Our target is an acyl carrier protein from Acidobacteriota, one of the small proteins that ferry growing acyl chains between enzymes. The site we are looking at spans several helices and their neighbouring loops, and it mixes hydrophobic side chains with charged ones.

Here is the target's sequence: MTPTQETIRQTLAPMALAPLPDDEEVSLFEAGVLDSFGLLEAIARLETAFGVKVPDADLVPRRFETLGKIERYFESRRSVAAG

And here is the nanobody we start from: QVQLQESGGGLVQAGGSLRLSCAASGRTFSIYGMGWFRQAPGKEREFVAAVRLSDGRTYNADSVKGRFTISRDNAKNTVSLQMNSLKPEDTAVYYCAADLSSGSLDEFNFYWGQGTQVTVSS

The predicted pose of the binder on its target:
């Protein structure tokens, strides 16, 4: 498990409605882990945790529906900032 | 159409309390949850608390946990936010939001109130 994925899981655990899936490609909505309010809260906390801003244009549920998608999104944003 | 009416905002001293209320009217059968967000000047909007109307499950941001309590009033489709031990950092416009989404991944489908100002003086 990458440090980025570990941070994501630690951030989501307090708001999860069901156990976080081991499989990073499982939909968090279909697994019952998050609902709409839960996801919005999670994104705001992840912005703080990673020091990045999610633009309104990117703020759609499908972009953040799995742990893998969330990881890839925030890694891509940190790579640009670090470069 | 859904309409949201917020009330209860105002000016309070640090350590004090306020109670916000939000009443939904119109096509309320399409509402799956209701909650509160806040936005202070120069800061991003942040989630505060919410309740799922079907079963009363609550959600709370860590920053307000233990101080704010969301509840569903018996007057159907009305939620209240009891805010205790208020701090200057809680100063913000508080928005009521109604969740019209039922697990859709296509977009967030919230209906937003106009907001009510809460100001906490030191």
């Amino acid at each position: 498990m990458t440090p980025t994925q570990e941070t994501i899981r630690q951030t989501l655990a307090p708001m999860a409605l069901a156990p976080l899936p081991d499989d990073e490609e499982v939909s968090l909505f279909e697994a019952g882990v998050l609902d709409s309010f839960g996801l919005l809260e999670a994104i705001a906390r992840l912005e703080t945790a990673f020091g990045v801003k999610v633009p309104d244009a990117d703020l759609v549920p499908r972009r953040f529906e799995t742990l893998g998608k969330i990881e890839r999104y925030f890694e891509s944003r940190r790579s640009v900032a670090a470069g | 159409q859904v309409q949201l009416q917020e009330s209860g905002g105002g000016l309070v001293q640090a350590g004090g309390s306020l109670r916000l209320s939000c009443a939904a009217s119109g096509r309320t059968f399409s509402i799956y949850g209701m909650g509160w967000f806040r936005q202070a000047p120069g800061k991003e909007r942040e989630f505060v608390a919410a309740v799922r109307l079907s079963d009363g499950r609550t959600y709370n941001a860590d920053s307000v946990k233990g101080r704010f309590t969301i509840s569903r009033d018996n007057a159907k489709n009305t939620v209240s936010l009891q805010m205790n031990s208020l701090k200057p950092e809680d100063t913000a416009v508080y928005y009521c939001a109604a969740d019209l989404s039922s697990g859709s991944l296509d977009e967030f489908n919230f209906y937003w109130g106009q907001g009510t100002q809460v100001t906490v003086s030191s």

We number straight along each chain, without an antibody numbering scheme. All the structures and binding outcomes that follow are computed; none is measured.

At the start, the target's F37 sits among the binder's F37, F47, A50, D99 and F110. From the binder's CDR3 loop, F108 lies against the target's S36, L39, L40, L59 and P61, while L105 reaches F29, P61, R62 and E65. Salt bridges link the binder's E44, D62 and D106 to the target's K53, R45 and R62, respectively. Each mutant is made from the best design so far, which we will call the working design, and is compared with it.

We begin with A50S, in CDR2, and the predicted effect on binding is a wash. Alanine rests against the target's F37, and so does serine. The added hydroxyl seems small enough to fit, but it has no evident partner to reward its presence. We stay with alanine.

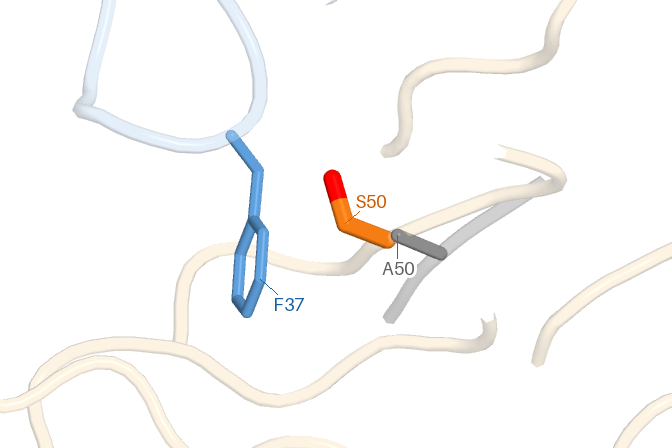
A50S beside the target's F37, with the old side chain in gray, the new one in orange and target residues in blue. These views use one predicted model apiece and draw its polar contacts as dashes; the text goes by what most predictions agree on, which may be fewer bonds.

Now take G103V, in CDR3. According to the model, it probably boosts affinity. Neither glycine nor valine holds a steady contact with the target here, and the differences appear elsewhere. The binder's Y32 gains a hydrogen bond to the target's D35, and the binder's E44 settles against P55 and bonds to the backbone of D56, although the two F37 rings lose contact. Valine allows the backbone much less freedom than glycine, so it may act by shaping the loop, but that is an inference. G103V enters the working design.

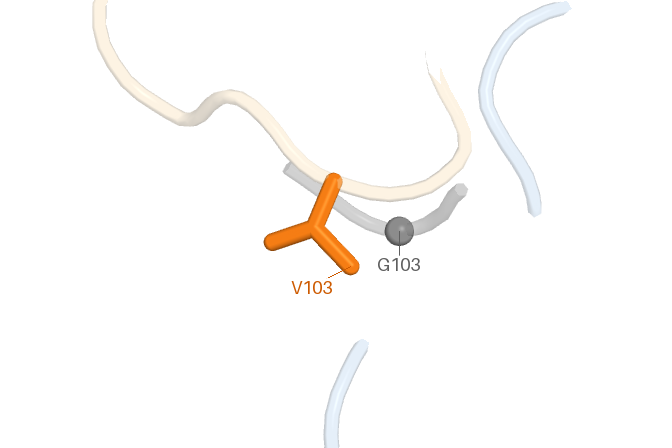
G103V, with no target residue near enough to be drawn.

Further along CDR3, L105R gives looser predicted binding than the working design. Leucine lies against the target's F29, R62 and E65, and its backbone bonds to that of R62. Arginine keeps the backbone bond and adds salt bridges to E30 and E65, but it gives up F29. Elsewhere some packing is gained, while the binder's Y32 loses its bond to the target's D35 and Y59 stops packing there. Exposed salt bridges compete with water, and these apparently fail to repay the losses. Leucine stays.

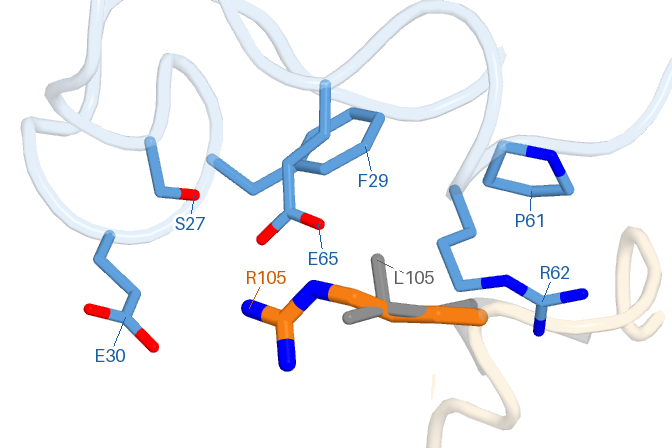
L105R among the target's F29, E30, P61, R62 and E65.

Over in CDR1 we have G33E, a probable impairment in the prediction. Glycine only grazes the target's F37. Glutamate packs against that ring, but it also brings a negative charge close to the target's D35. The contacts that the binder's Y32 and E44 gained with G103V disappear, though D99 and F110 pick up the target's S36. Repulsion between the acids is a plausible cause, and we keep glycine.

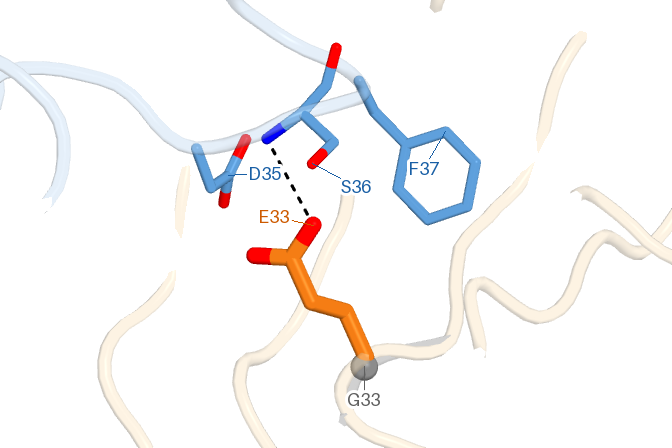
G33E near the target's D35, S36 and F37, with the old binder laid onto the new pose.

The next mutant pairs R52V in CDR2 with S101N in CDR3, and the model says it probably lowers affinity. Arginine forms a salt bridge with the target's D35, which the short, neutral valine hardly reaches. Position 101 only brushes the target's S36 with either residue. The binder's F47 and N60 also lose contacts, with the target's F37 and R45 respectively. The missing salt bridge is the natural suspect, though we cannot separate the two changes. Neither is kept.

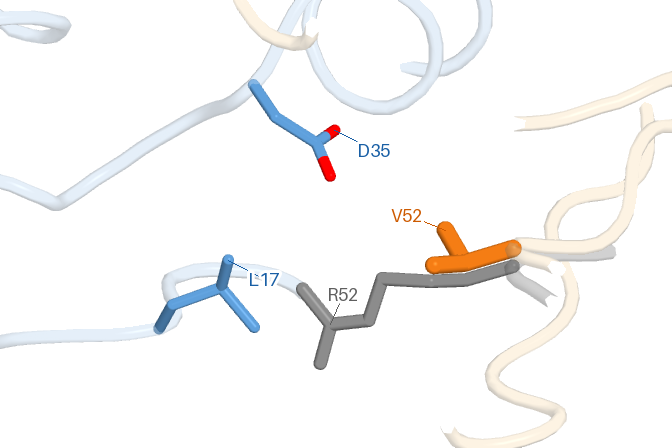
R52V beside the target's L17 and D35.

What about F108Y, in CDR3? Compared with the working design, it is expected to bind more loosely. Tyrosine keeps phenylalanine's contacts with the target's S36, L40, L59 and P61, but loses L39. The binder's D99 and F110 gain contacts with S36, evidently without making up the difference. This pocket is largely hydrophobic, and a hydroxyl probably pays to shed its water without finding a partner. Phenylalanine remains.

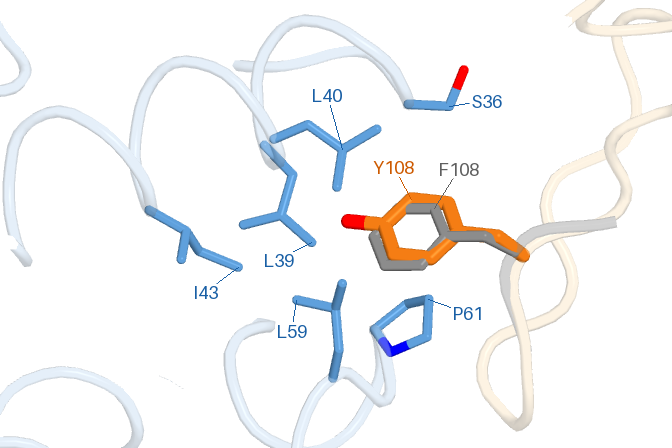
F108Y among the target's S36, L39, L40, I43, L59 and P61.

Next come S102R and E107G together, both in CDR3: a probable improvement in modelled binding. Serine has no steady contact, whereas arginine hydrogen-bonds through its backbone to the target's S36. Position 107 just skims the target's P61 before and after. The binder's D62 gains a bond to T48 and its F110 packs on S36, while its E44 comes off P55. Since the new bonds at 102 use the backbone, the pair may work by repositioning the loop. We cannot credit either change alone, and both join the working design.

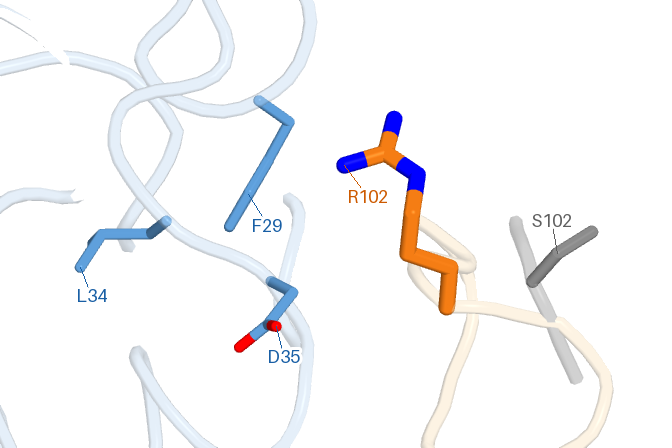
S102R near the target's F29, L34 and D35.

Back in CDR2, we try A50P, and the model points to a large drop in affinity. Proline still touches the target's F37, just as alanine does. But the binder's R57 loses its bond to the backbone of M15 and its salt bridge to E41, and the binder's E44 loses its bond to D56. Proline has no backbone NH and fits poorly in a beta strand, so it may distort the support for CDR2 in a way that serine does not. We leave it behind.

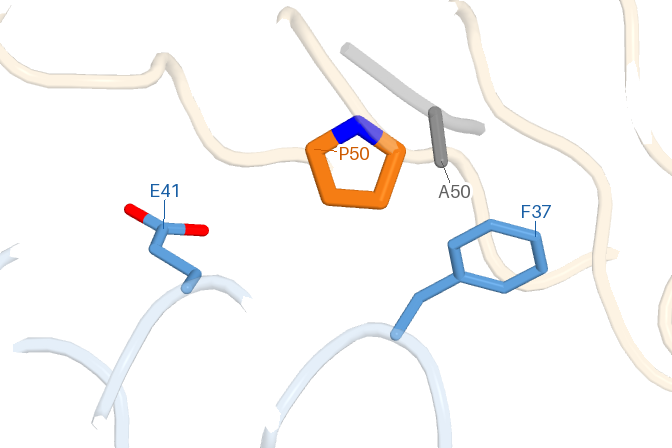
A50P beside the target's F37 and E41.

Combining Y59W in CDR2 with L105H in CDR3 produces far looser predicted binding. In the working design, tyrosine hydrogen-bonds to the target's D35 and lies across D35, F37, G38 and E41, while leucine covers F29. The mutant cannot be placed on the target with confidence, so we have no new contacts to read. Tryptophan is bulkier and lacks the hydroxyl, and histidine is more polar than leucine. Either could matter, and both are dropped.

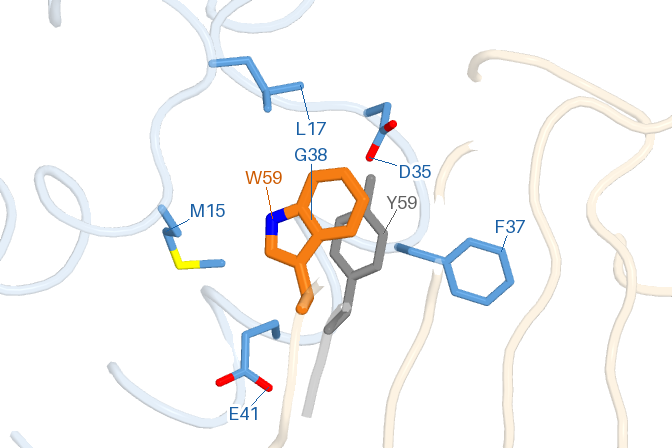
Y59W among the target's M15, L17, D35, F37, G38 and E41.

Now L100V with L105V, both in CDR3: the prediction is a probable wash. Position 100 has no steady contact either way. At 105, valine preserves leucine's packing on the target's F29, R62 and E65, along with the backbone bond to R62. A shorter hydrophobic side chain seems sufficient for this spot. The working design is unchanged.

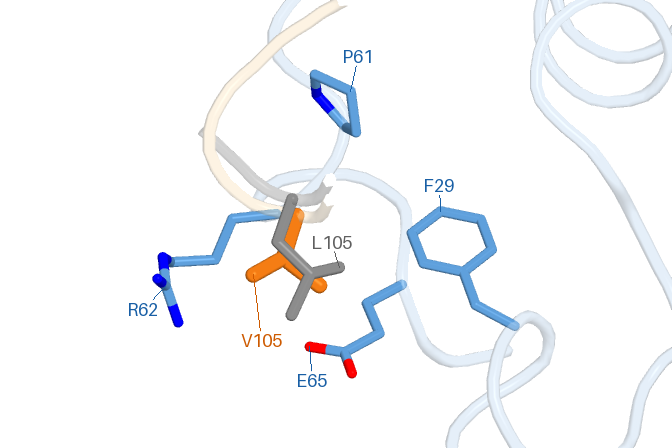
L105V beside the target's F29, P61, R62 and E65.

Then we have G35M in CDR1 with F108R in CDR3, which the model expects to cut affinity sharply. Glycine barely reaches the target's F37, and phenylalanine fills the pocket around L39, L40 and L59. The mutant has no reliable placement, so we can only reason from chemistry. Arginine would put a charge where even a hydroxyl is disfavored, and methionine might crowd the target's F37. We take neither.

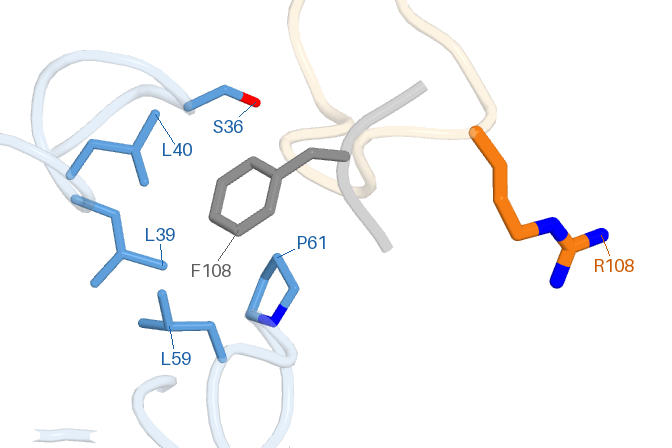
F108R among the target's S36, L39, L40, L59 and P61, with the mutant laid onto the earlier design's pose.

V103I and G107A, both in CDR3, give predicted binding about equal to the working design's. By this stage V103 does touch the target, at F29 and D35, and isoleucine keeps that packing and extends it to S36. Alanine at 107, like glycine, only skims P61. The loop appears to accommodate these small additions without profiting from them, so valine and glycine stay.

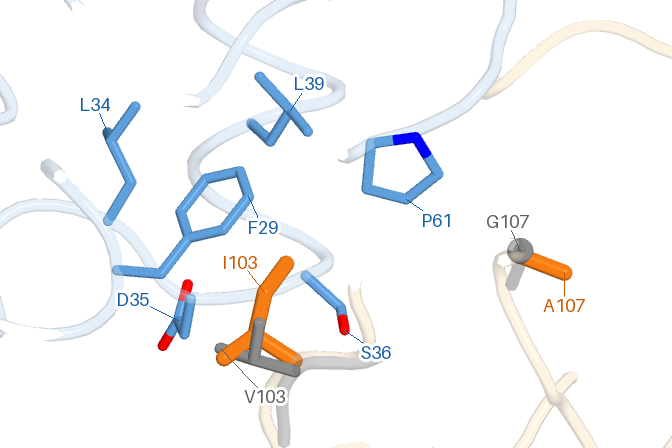
V103I and G107A near the target's F29, L34, D35, S36, L39 and P61.

In the same loop, consider R102S with V103R: a probable impairment, as modelled. Serine keeps the backbone bonds to the target's S36, which tells us that they do not require arginine. At 103, arginine trades valine's packing on F29 and D35 for a hydrogen bond to the backbone of F29, and the binder's F110 comes off S36. Lost packing is a reasonable explanation, although the change at 102 may contribute. We pass on both.

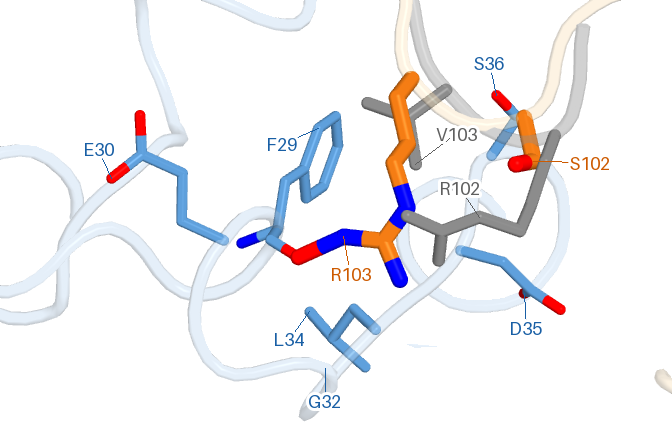
R102S and V103R near the target's F29, E30, L34, D35 and S36.

Now G107F with F108Y, neighbours in CDR3. The model suggests that they lower affinity a great deal. Glycine's light touch on the target's P61 and phenylalanine's whole set of pocket contacts are gone, and neither new residue holds on to the target. Alone, in an earlier design, F108Y stays in the pocket, so a bulky neighbour may be what dislodges it here. Both changes are discarded.

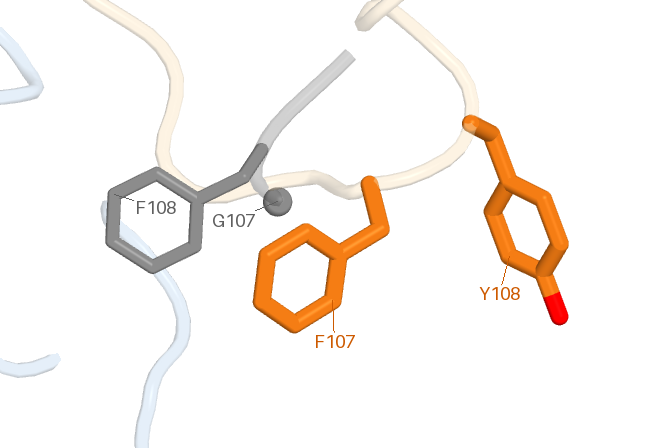
G107F and F108Y, with the old binder laid onto the new pose and no target residue near enough to be drawn.

Still in CDR3, L105V with N109Y produces tighter predicted binding than the working design. Valine again reproduces leucine's contacts with the target's F29, R62 and E65, and position 109 has no steady contact as either asparagine or tyrosine. The contacts do not explain the gain. The earlier tie involving L105V hints at a role for N109Y, but neither is tested alone. We carry both forward.

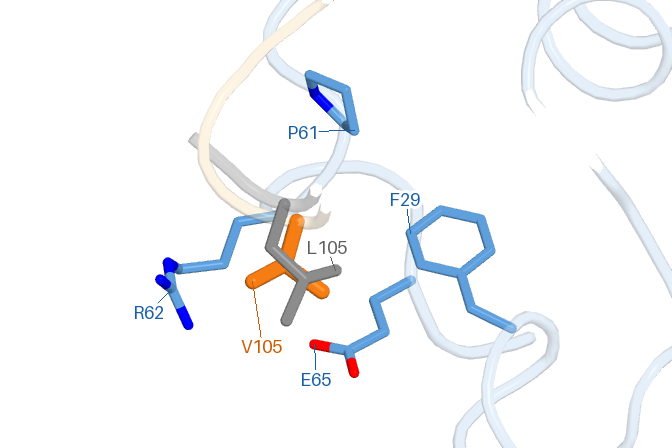
L105V against the target's F29, P61, R62 and E65.

Take Y59M in CDR2 together with F108Y in CDR3: a probable impairment in predicted binding, and a large one. Methionine cannot supply tyrosine's hydrogen bond to the target's D35, nor its flat ring over F37, G38 and E41. At 108, the hydroxyl returns to a pocket that seems to prefer phenylalanine. The model finds no convincing placement for this mutant, and we cannot divide the blame. We keep Y59 and F108.

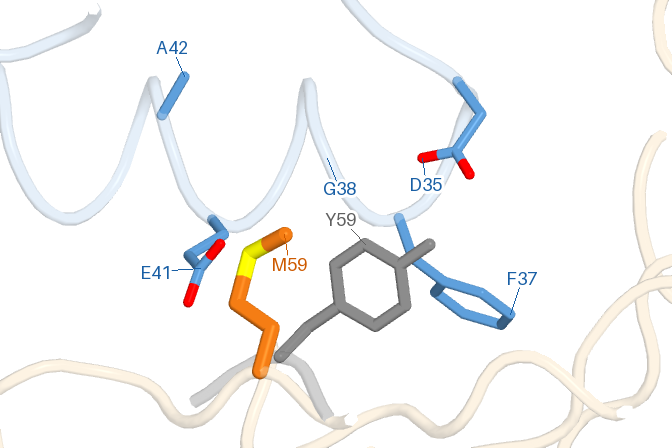
Y59M near the target's D35, F37, G38, E41 and A42, with the mutant laid onto the earlier design's pose.

That leaves our best design with S102R, G103V, L105V, E107G and N109Y, all in CDR3. It is predicted to bind far better than the starting nanobody, with moderate confidence in the modelled interface.

Here is its sequence: QVQLQESGGGLVQAGGSLRLSCAASGRTFSIYGMGWFRQAPGKEREFVAAVRLSDGRTYNADSVKGRFTISRDNAKNTVSLQMNSLKPEDTAVYYCAADLSRVSVDGFYFYWGQGTQVTVSS

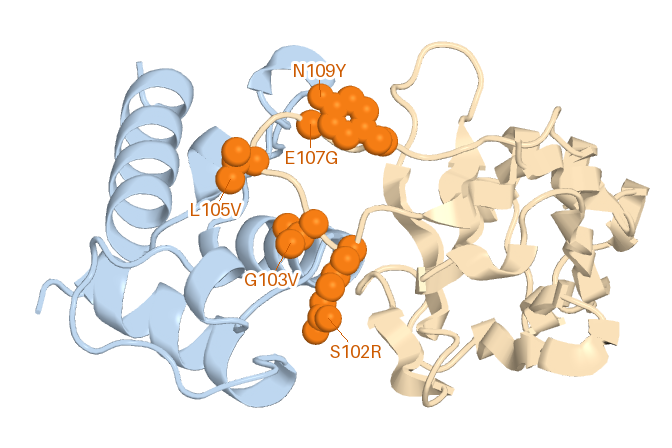
The final complex, with the target in pale blue, the binder in pale orange and the side chains that differ from the start as orange spheres.

So what does this target want? The predictions favor a hydrophobic centre, with the binder's F37, F47 and F110 covering the target's F37 and L40, a small residue at binder position 50, and phenylalanine at 108 in the pocket by L39 and L59. Beside the target's F29, they favor aliphatic side chains: valine or isoleucine at 103, and valine or leucine at 105. The CDR3 backbone at 102 and 105 bonds to the target's S36 and R62, and the best design has glycine at 107 and tyrosine at 109, though their individual roles are unresolved.

Around that centre, the favored designs meet the target's D35 with Y32, R52 and Y59, and pair the binder's R57, D62 and D106 with the target's E41, R45 and R62. The predictions argue against an acid near the target's D35, proline at binder position 50, a polar group at 108, and trading the packing on F29 for an arginine's polar contacts. More tentatively, since these changes come only in pairs, they argue against replacing the binder's R52 or Y59, or adding much bulk at its positions 35 and 107.